# Shaping a nanobody against a Collinsella DUF4176 protein

The surface this nanobody covers combines a helical stretch with neighbouring strands and a short loop, and it mixes hydrophobic and polar side chains. It belongs to a DUF4176 domain-containing protein from Collinsella, and the sequence shown may be just one domain.

Target: MIAKEDWLPVGSVVMVEGALRPLMVAGVMALDGKTNRYWDYVGVPYPEGRAGSDEGYFFDKGMVERLCQLGYLDDRGYAFQVFLEANTPAFERMRGEGRDADEGE

Starting nanobody: QVQLVESGGGLVQAGGSLRLSCTASGRTSGIFFMAWFRQAPGKEREFLATVSWGDGSTYYMDSVKGRFTISRDKGKNTVYLQMDSLKPEDTAVYYCTAFAFEYVLTAYWGQGTQVTVSS

Modelled complex:
């Protein structure tokens, strides 16, 4: 079981609600340029990785159903995890404000 | 690709102050956060403070809160770290970091600037 509030490190492999196969976390605090939406994660299919041009699967922490493998963490990785936890409130504000403003215009 | 140029490091006596600057250039339109980290010899890299590029909000780790101030000038693509009440324990290489996002959040690191605090 993973805590919904915890950031998964890049390289983690998860099962996500609605996905047909495992996803590997490829990025965090992700921006989908097509919809101008922010998501907690962007993942790629496991095990093949990117399957086509600009394909990625955006998802939020609450959509993770199972952790298959935790990504690699060393001291630099841990420092980045501390950064992510510290900046989660700012990220949430930005995606709420920017999103509402864009849609209102 | 984002390039970062840090400046302002040096030698200072305990109790003194320094101001670090870091200017971003290249493809800077996607910068989301800018932050400062440090690493002392033989120690782990430590996150210190961040500023959100959009609204300018800040966050500080407890180790520097009240002594360090992060700020930004969006027009110059520059982040600052004002360091006051410096202690010998603050001796480290200080790294500026930009977090830019176009599709995947990407961290760009400066080469670091040495800060030495003598007792």
């Amino acid at each position: 079981m993973i805590a919904k509030e915890d950031w998964l490190p890049v390289g983690s492999v998860v099962m996500v609600e609605g996905a047909l196969r495992p996803l590997m976390v490829a990025g965090v605090m992700a921006l989908d340029g097509k919809t101008n939406r922010y998501w907690d994660y962007v993942g790629v299919p496991y095990p093949e990785g990117r399957a086509g041009s600009d394909e990625g699967y955006f998802f939020d922490k609450g959509m993770v159903e199972r952790l298959c493998q935790l990504g690699y963490l060393d001291d630099r990785g841990y420092a980045f995890q501390v950064f992510l936890e510290a900046n989660t409130p700012a990220f949430e504000r930005m995606r709420g404000e920017g999103r509402d403003a864009d849609e209102g215009e | 690709q984002v390039q970062l140029v840090e400046s302002g490091g040096g030698l200072v006596q305990a109790g003194g102050s320094l101001r670090l600057s870091c200017t971003a250039s290249g493809r800077t339109s996607g910068i989301f956060f800018m932050a400062w980290f440090r690493q002392a010899p033989g120690k782990e890299r430590e996150f210190l403070a961040t500023v959100s590029w959009g609204d300018g909000s800040t966050y500080y780790m407890d180790s520097v809160k009240g002594r360090f101030t992060i700020s930004r000038d969006k027009g110059k693509n520059t982040v600052y770290l004002q360091m006051d009440s410096l202690k010998p324990e603050d001796t480290a290489v200080y790294y500026c970091t930009a977090f830019a996002f176009e599709y995947v959040l990407t961290a760009y690191w400066g080469q670091g600037t040495q800060v030495t605090v003598s007792s």

All structures and binding outcomes here are computed, and none has been measured. Numbering runs sequentially along each chain, without an antibody numbering scheme. Every edit is to the binder, and each trial is compared with the baseline, the best design so far.

## 1. S57→T

Would S57→T in CDR2 help or hurt the interaction with the target? It is predicted to hurt. Threonine keeps the hydroxyl and adds a methyl group, but neither this variant nor the starting design docks convincingly, so no contact explains the difference. S57 stays.

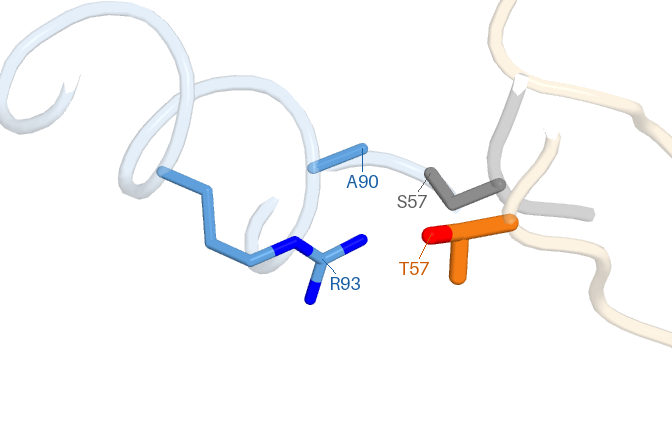
S57→T near target A90 and R93, with the old side chain in gray, the new one in orange and target residues in blue. Here and below, any dashes link polar atoms that lie close in one sampled model; the discussion ignores those that don't recur across predictions.

## 2. Y103→G

Would Y103→G in CDR3 be a gain or a loss for binding? Neither one, in the prediction. The baseline has no reliable placement to compare with, and the glycine only grazes target A30 and L31. The edit is not kept.

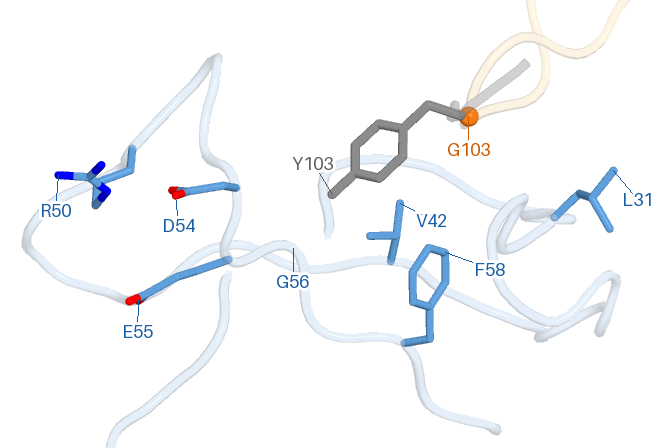
Y103→G with target L31, V42, D54, G56 and F58.

## 3. F101→Q

Does F101→Q in CDR3 weaken or strengthen the modelled association? It strengthens it greatly. The previously unsettled binder now has a defined pose, in which Q101 hydrogen-bonds to the backbone of target M29 and rests against L31 and Y38. A phenyl ring cannot make that bond, so the amide probably helps fix the loop in place. This variant becomes the baseline.

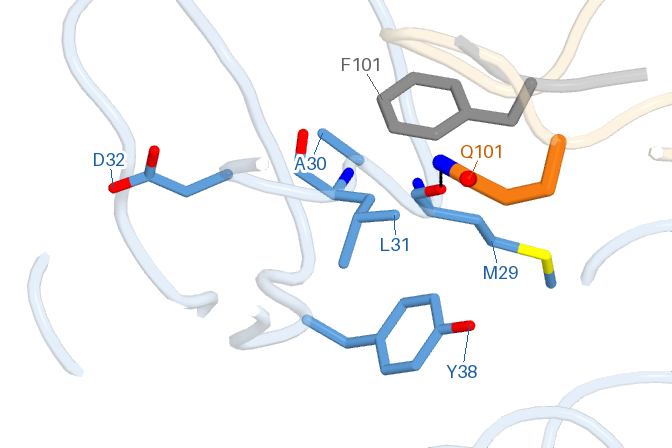
F101→Q with target M29, L31 and Y38.

## 4. D55→N/L105→Y

Does D55→N/L105→Y damage binding? It does; predicted binding suffers badly. In the baseline, D55 in CDR2 forms a salt bridge with target R93, while L105 in CDR3 pairs its backbone with target V28 and lies against M29 and F80. The variant has no dependable pose. Lost charge, added bulk or both could be responsible, and neither edit is kept.

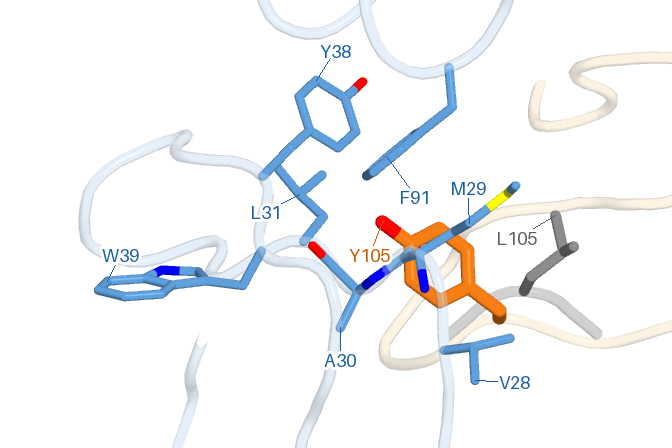
L105→Y, laid onto the earlier design's pose, with target V28, M29 and Y38.

## 5. T50→I

Would T50→I in CDR2 help or hurt? It hurts the predicted interaction severely. T50 sits against target N87, and with isoleucine the binder no longer settles on the target. Trading a hydroxyl for a larger hydrocarbon group may be a poor match for that polar neighbour. T50 stays.

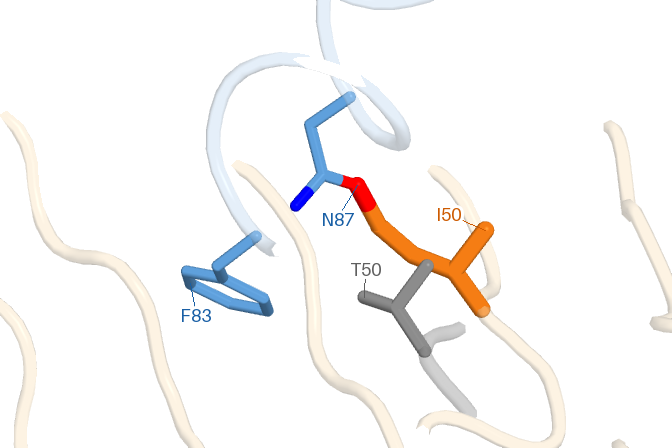
T50→I with target F83 and N87.

## 6. F32→I/S57→T

Would F32→I/S57→T be a gain or a loss? A predicted gain. In CDR1, F32 touches target Y38 and M94, whereas isoleucine keeps only M94. In CDR2, S57 hydrogen-bonds to target R93, whereas threonine makes no consistent contact.

These losses do not explain the improvement. S57→T alone fared worse in trial 1, but that design lacked a pose, so neither edit can take the credit here. Both enter the baseline.

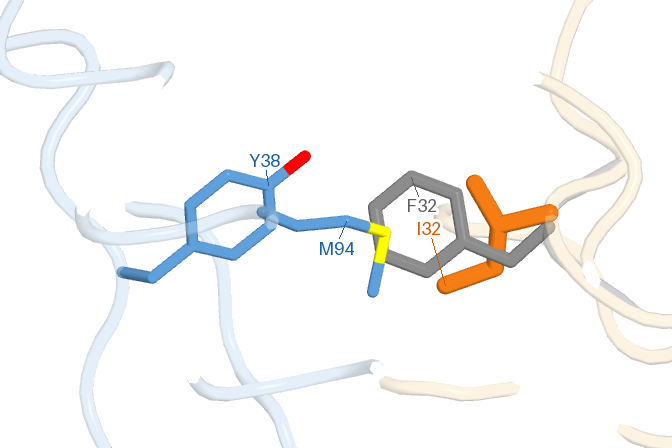
F32→I with target Y38 and M94.

## 7. A35→F

Does A35→F in CDR1 weaken or strengthen the association? It weakens it sharply in the model. The alanine's methyl group already meets target F83, and the variant cannot be placed reliably. There is probably no room for another ring, so A35 stays.

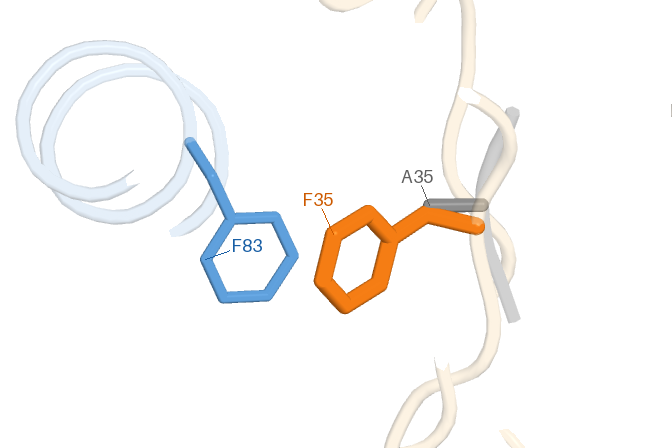
A35→F with target F83.

## 8. F33→L/S52→G

Does F33→L/S52→G damage binding? It does; computed binding falls steeply. F33 in CDR1 spreads across target F83, N87, A90 and M94, while S52 in CDR2 merely brushes A90. The variant loses its defined pose. Shrinking the ring is a plausible cause, but glycine may also loosen CDR2, and this trial cannot separate the two. Both are dropped.

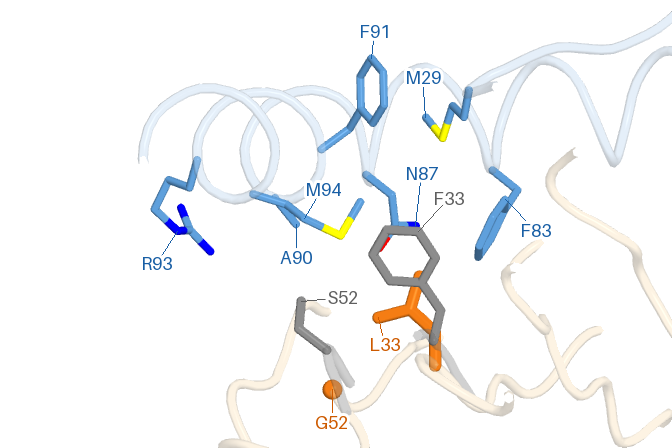
F33→L/S52→G with target F83, N87, A90 and M94.

## 9. Q101→Y

Would Q101→Y in CDR3 help or hurt? It is expected to hurt a great deal. Glutamine bonds to the backbone of target M29 between contacts with L31 and Y38, while tyrosine, like the original phenylalanine, yields no convincing pose. Tyrosine can donate a hydrogen bond too, so the slim, flexible shape of glutamine probably matters along with its polarity. Q101 stays.

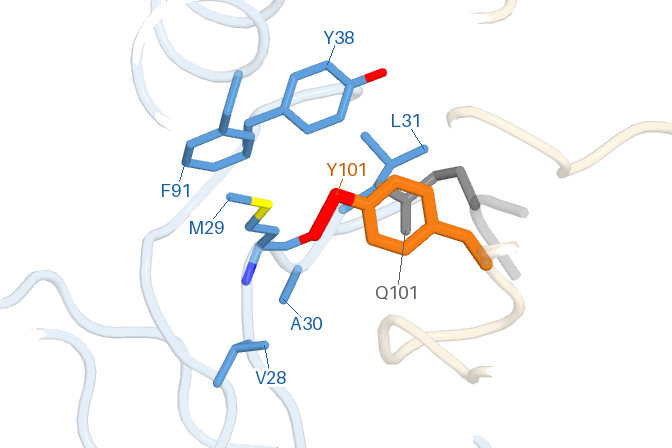
Q101→Y with target M29, L31 and Y38.

## 10. Y59→P

Would Y59→P in CDR2 be a gain or a loss? A gain, by the prediction. Both residues lean on target A86, and with proline present, binder T50 also reaches target F83. The compact, rigid residue may let this part of the binder sit closer to the helix. P59 joins the baseline.

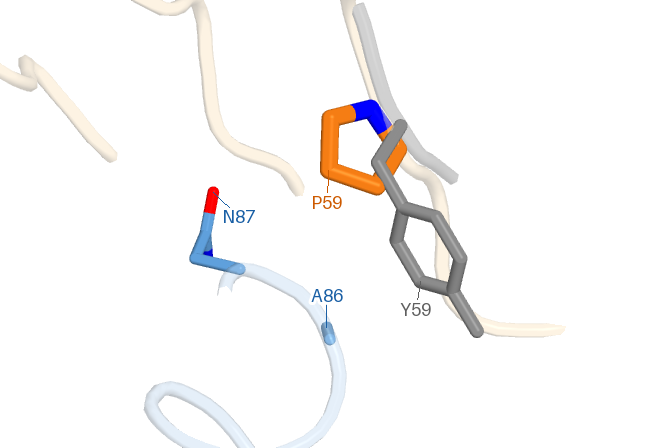
Y59→P with target A86 and N87.

## 11. F33→Q

Does F33→Q in CDR1 weaken or strengthen the association? It weakens the modelled association greatly. Phenylalanine covers target F83, N87 and A90; glutamine keeps F83 and hydrogen-bonds to N87, but gives up A90. Binder I32 also loses target M94, and framework residues F37 and F47 lose target F83. The new bond apparently cannot replace a broad hydrophobic face, and F33 stays.

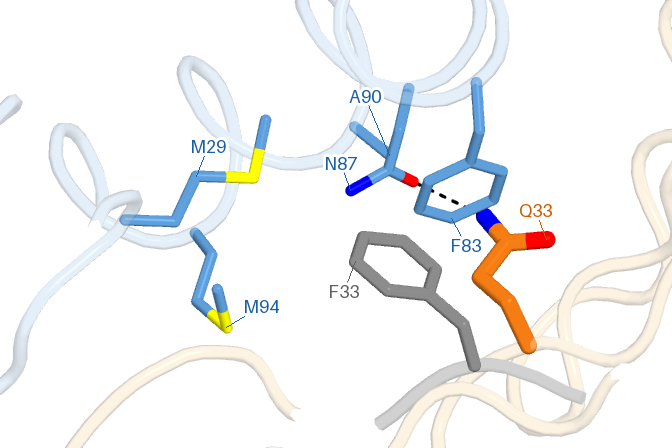
F33→Q with target F83, N87, A90 and M94.

## 12. Y103→G

Does Y103→G in CDR3 damage binding on the present baseline? It doesn't; predicted binding improves. Tyrosine lies against target V42 and F58 and hydrogen-bonds to the backbone of target D54 and G56. Glycine gives all that up but keeps the main-chain bond to target L31, while binder F33 gains contact with target M94.

Removing the ring may let the binder seat itself better, though the contacts explain this only partly. The same edit made little difference in trial 2, so its value seems to depend on the rest of the design. G103 enters the baseline.

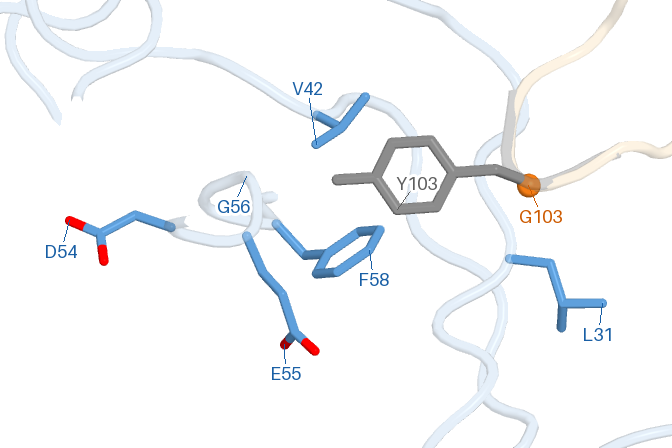
Y103→G with target L31, V42, D54, G56 and F58.

## 13. T57→D

Would T57→D in CDR2 help or hurt? Neither, really, in the model. Threonine just skims target R93, while aspartate presses against it and forms a salt bridge. That pairing may be offset by the cost of stripping water from the charges, or add little because binder D55 already offers R93 a partner. T57 stays.

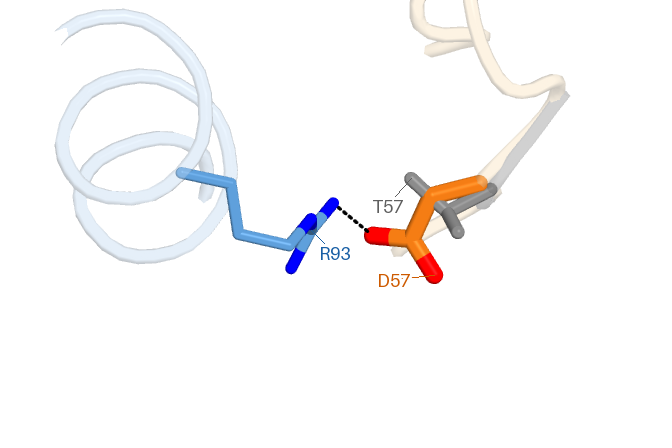
T57→D with target R93.

## 14. T50→H

Would T50→H in CDR2 be a gain or a loss? A large predicted loss. T50 now fits against target F83 and N87 and hydrogen-bonds to N87, whereas histidine leaves the pose unresolved. With both a larger polar residue and a larger hydrophobic one faring poorly, space here seems tight. T50 stays.

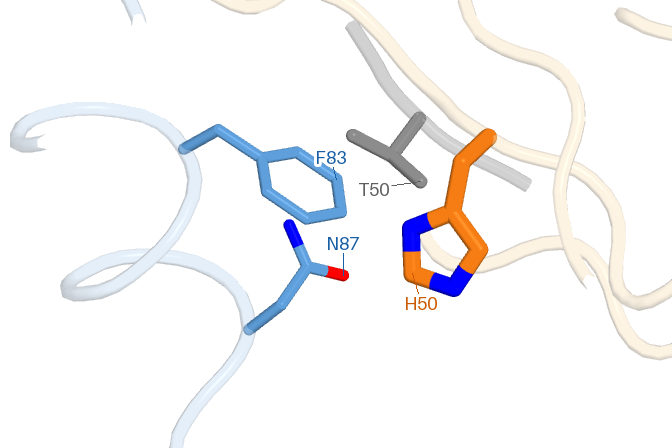
T50→H with target F83 and N87.

## 15. L105→V

Does L105→V in CDR3 weaken or strengthen the association? It is predicted to weaken it severely. Valine preserves the backbone bond to target V28 and the contacts with V28 and M29, but falls short of F80. Binder A35 also loses target F83, and binder R45 loses its backbone hydrogen bond to target D75. Leucine's extra reach probably helps hold the strand and helix contacts together. L105 stays.

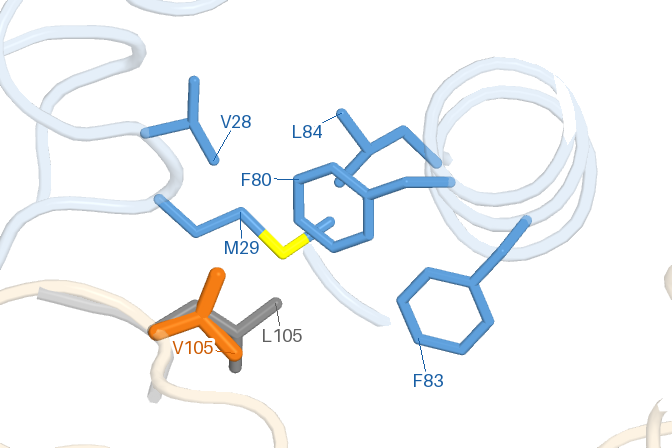
L105→V with target V28, M29, F80 and F83.

## 16. F33→L

Does F33→L in CDR1 damage binding? It does; computed binding suffers heavily. Phenylalanine now spans target M29, F83, N87, A90 and M94, while leucine retains only F83, and binder R45 loses its bond to target D75. Without the glycine edit of trial 8, this substitution is costly by itself. Hydrophobicity alone seems insufficient without the ring's breadth, and F33 stays.

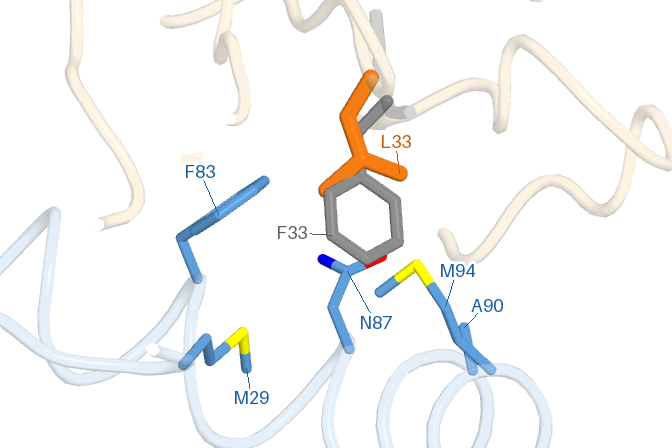
F33→L with target M29, F83, N87, A90 and M94.

## 17. F99→I/V104→D

Would F99→I/V104→D, both in CDR3, help or hurt? The pair is predicted to hurt greatly. F99 nestles against target F80 and F83, and V104 covers target G27; after the edits, no credible pose remains. Losing aromatic packing or putting a charge against the strand could each be responsible. Neither edit is kept.

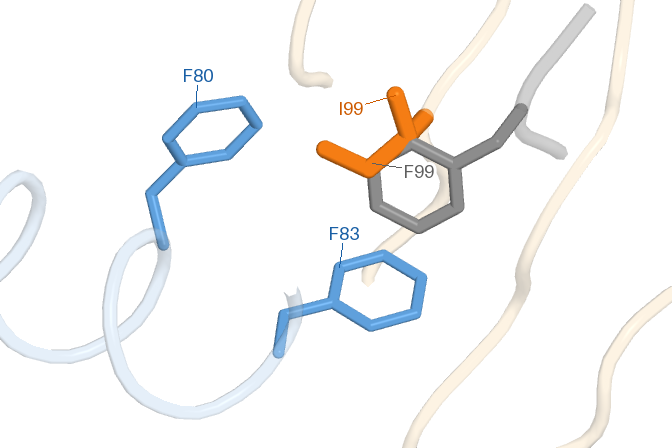
F99→I with target F80 and F83.

## The overall best design

The best design comes from trial 12 and carries F32→I/S57→T/Y59→P/F101→Q/Y103→G. Its predicted binding is far better than the start's, and its interface is modelled with confidence.

Final nanobody: QVQLVESGGGLVQAGGSLRLSCTASGRTSGIIFMAWFRQAPGKEREFLATVSWGDGTTPYMDSVKGRFTISRDKGKNTVYLQMDSLKPEDTAVYYCTAFAQEGVLTAYWGQGTQVTVSS

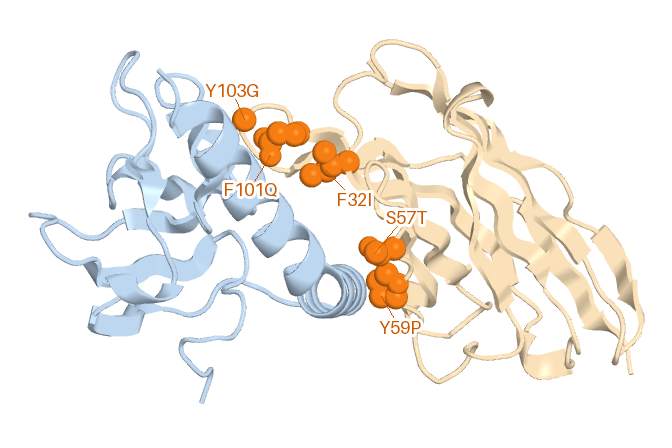
The whole final complex, with the target in pale blue, the binder in pale orange and the side chains that differ from the start as orange spheres.

## What this target wants

On the helix, the predictions favor a close, largely hydrophobic fit around target F83. Binder F33 supplies a broad ring, A35 a small side chain, and T50 a compact one that also bonds to target N87. Binder F37, F47 and F99 complete the surround, though they are not tested individually. At the margins, binder P59 suits target A86, and D55 pairs with target R93.

Along the strand, the predictions favor backbone recognition. Binder Q101 bonds through its amide to target M29, while G103 and L105 pair their main chains with target L31 and V28. Position 103 does better without its tyrosine ring in the docked design, and 105 benefits from leucine's reach to target F80.

The models argue against aromatic rings at binder position 101, added bulk at 35 or 50, and smaller side chains at 33 or 105. Extra polar contacts do not guarantee a predicted gain: a salt bridge from 57 changes little, and a hydrogen bond from 33 does not make up for the lost ring.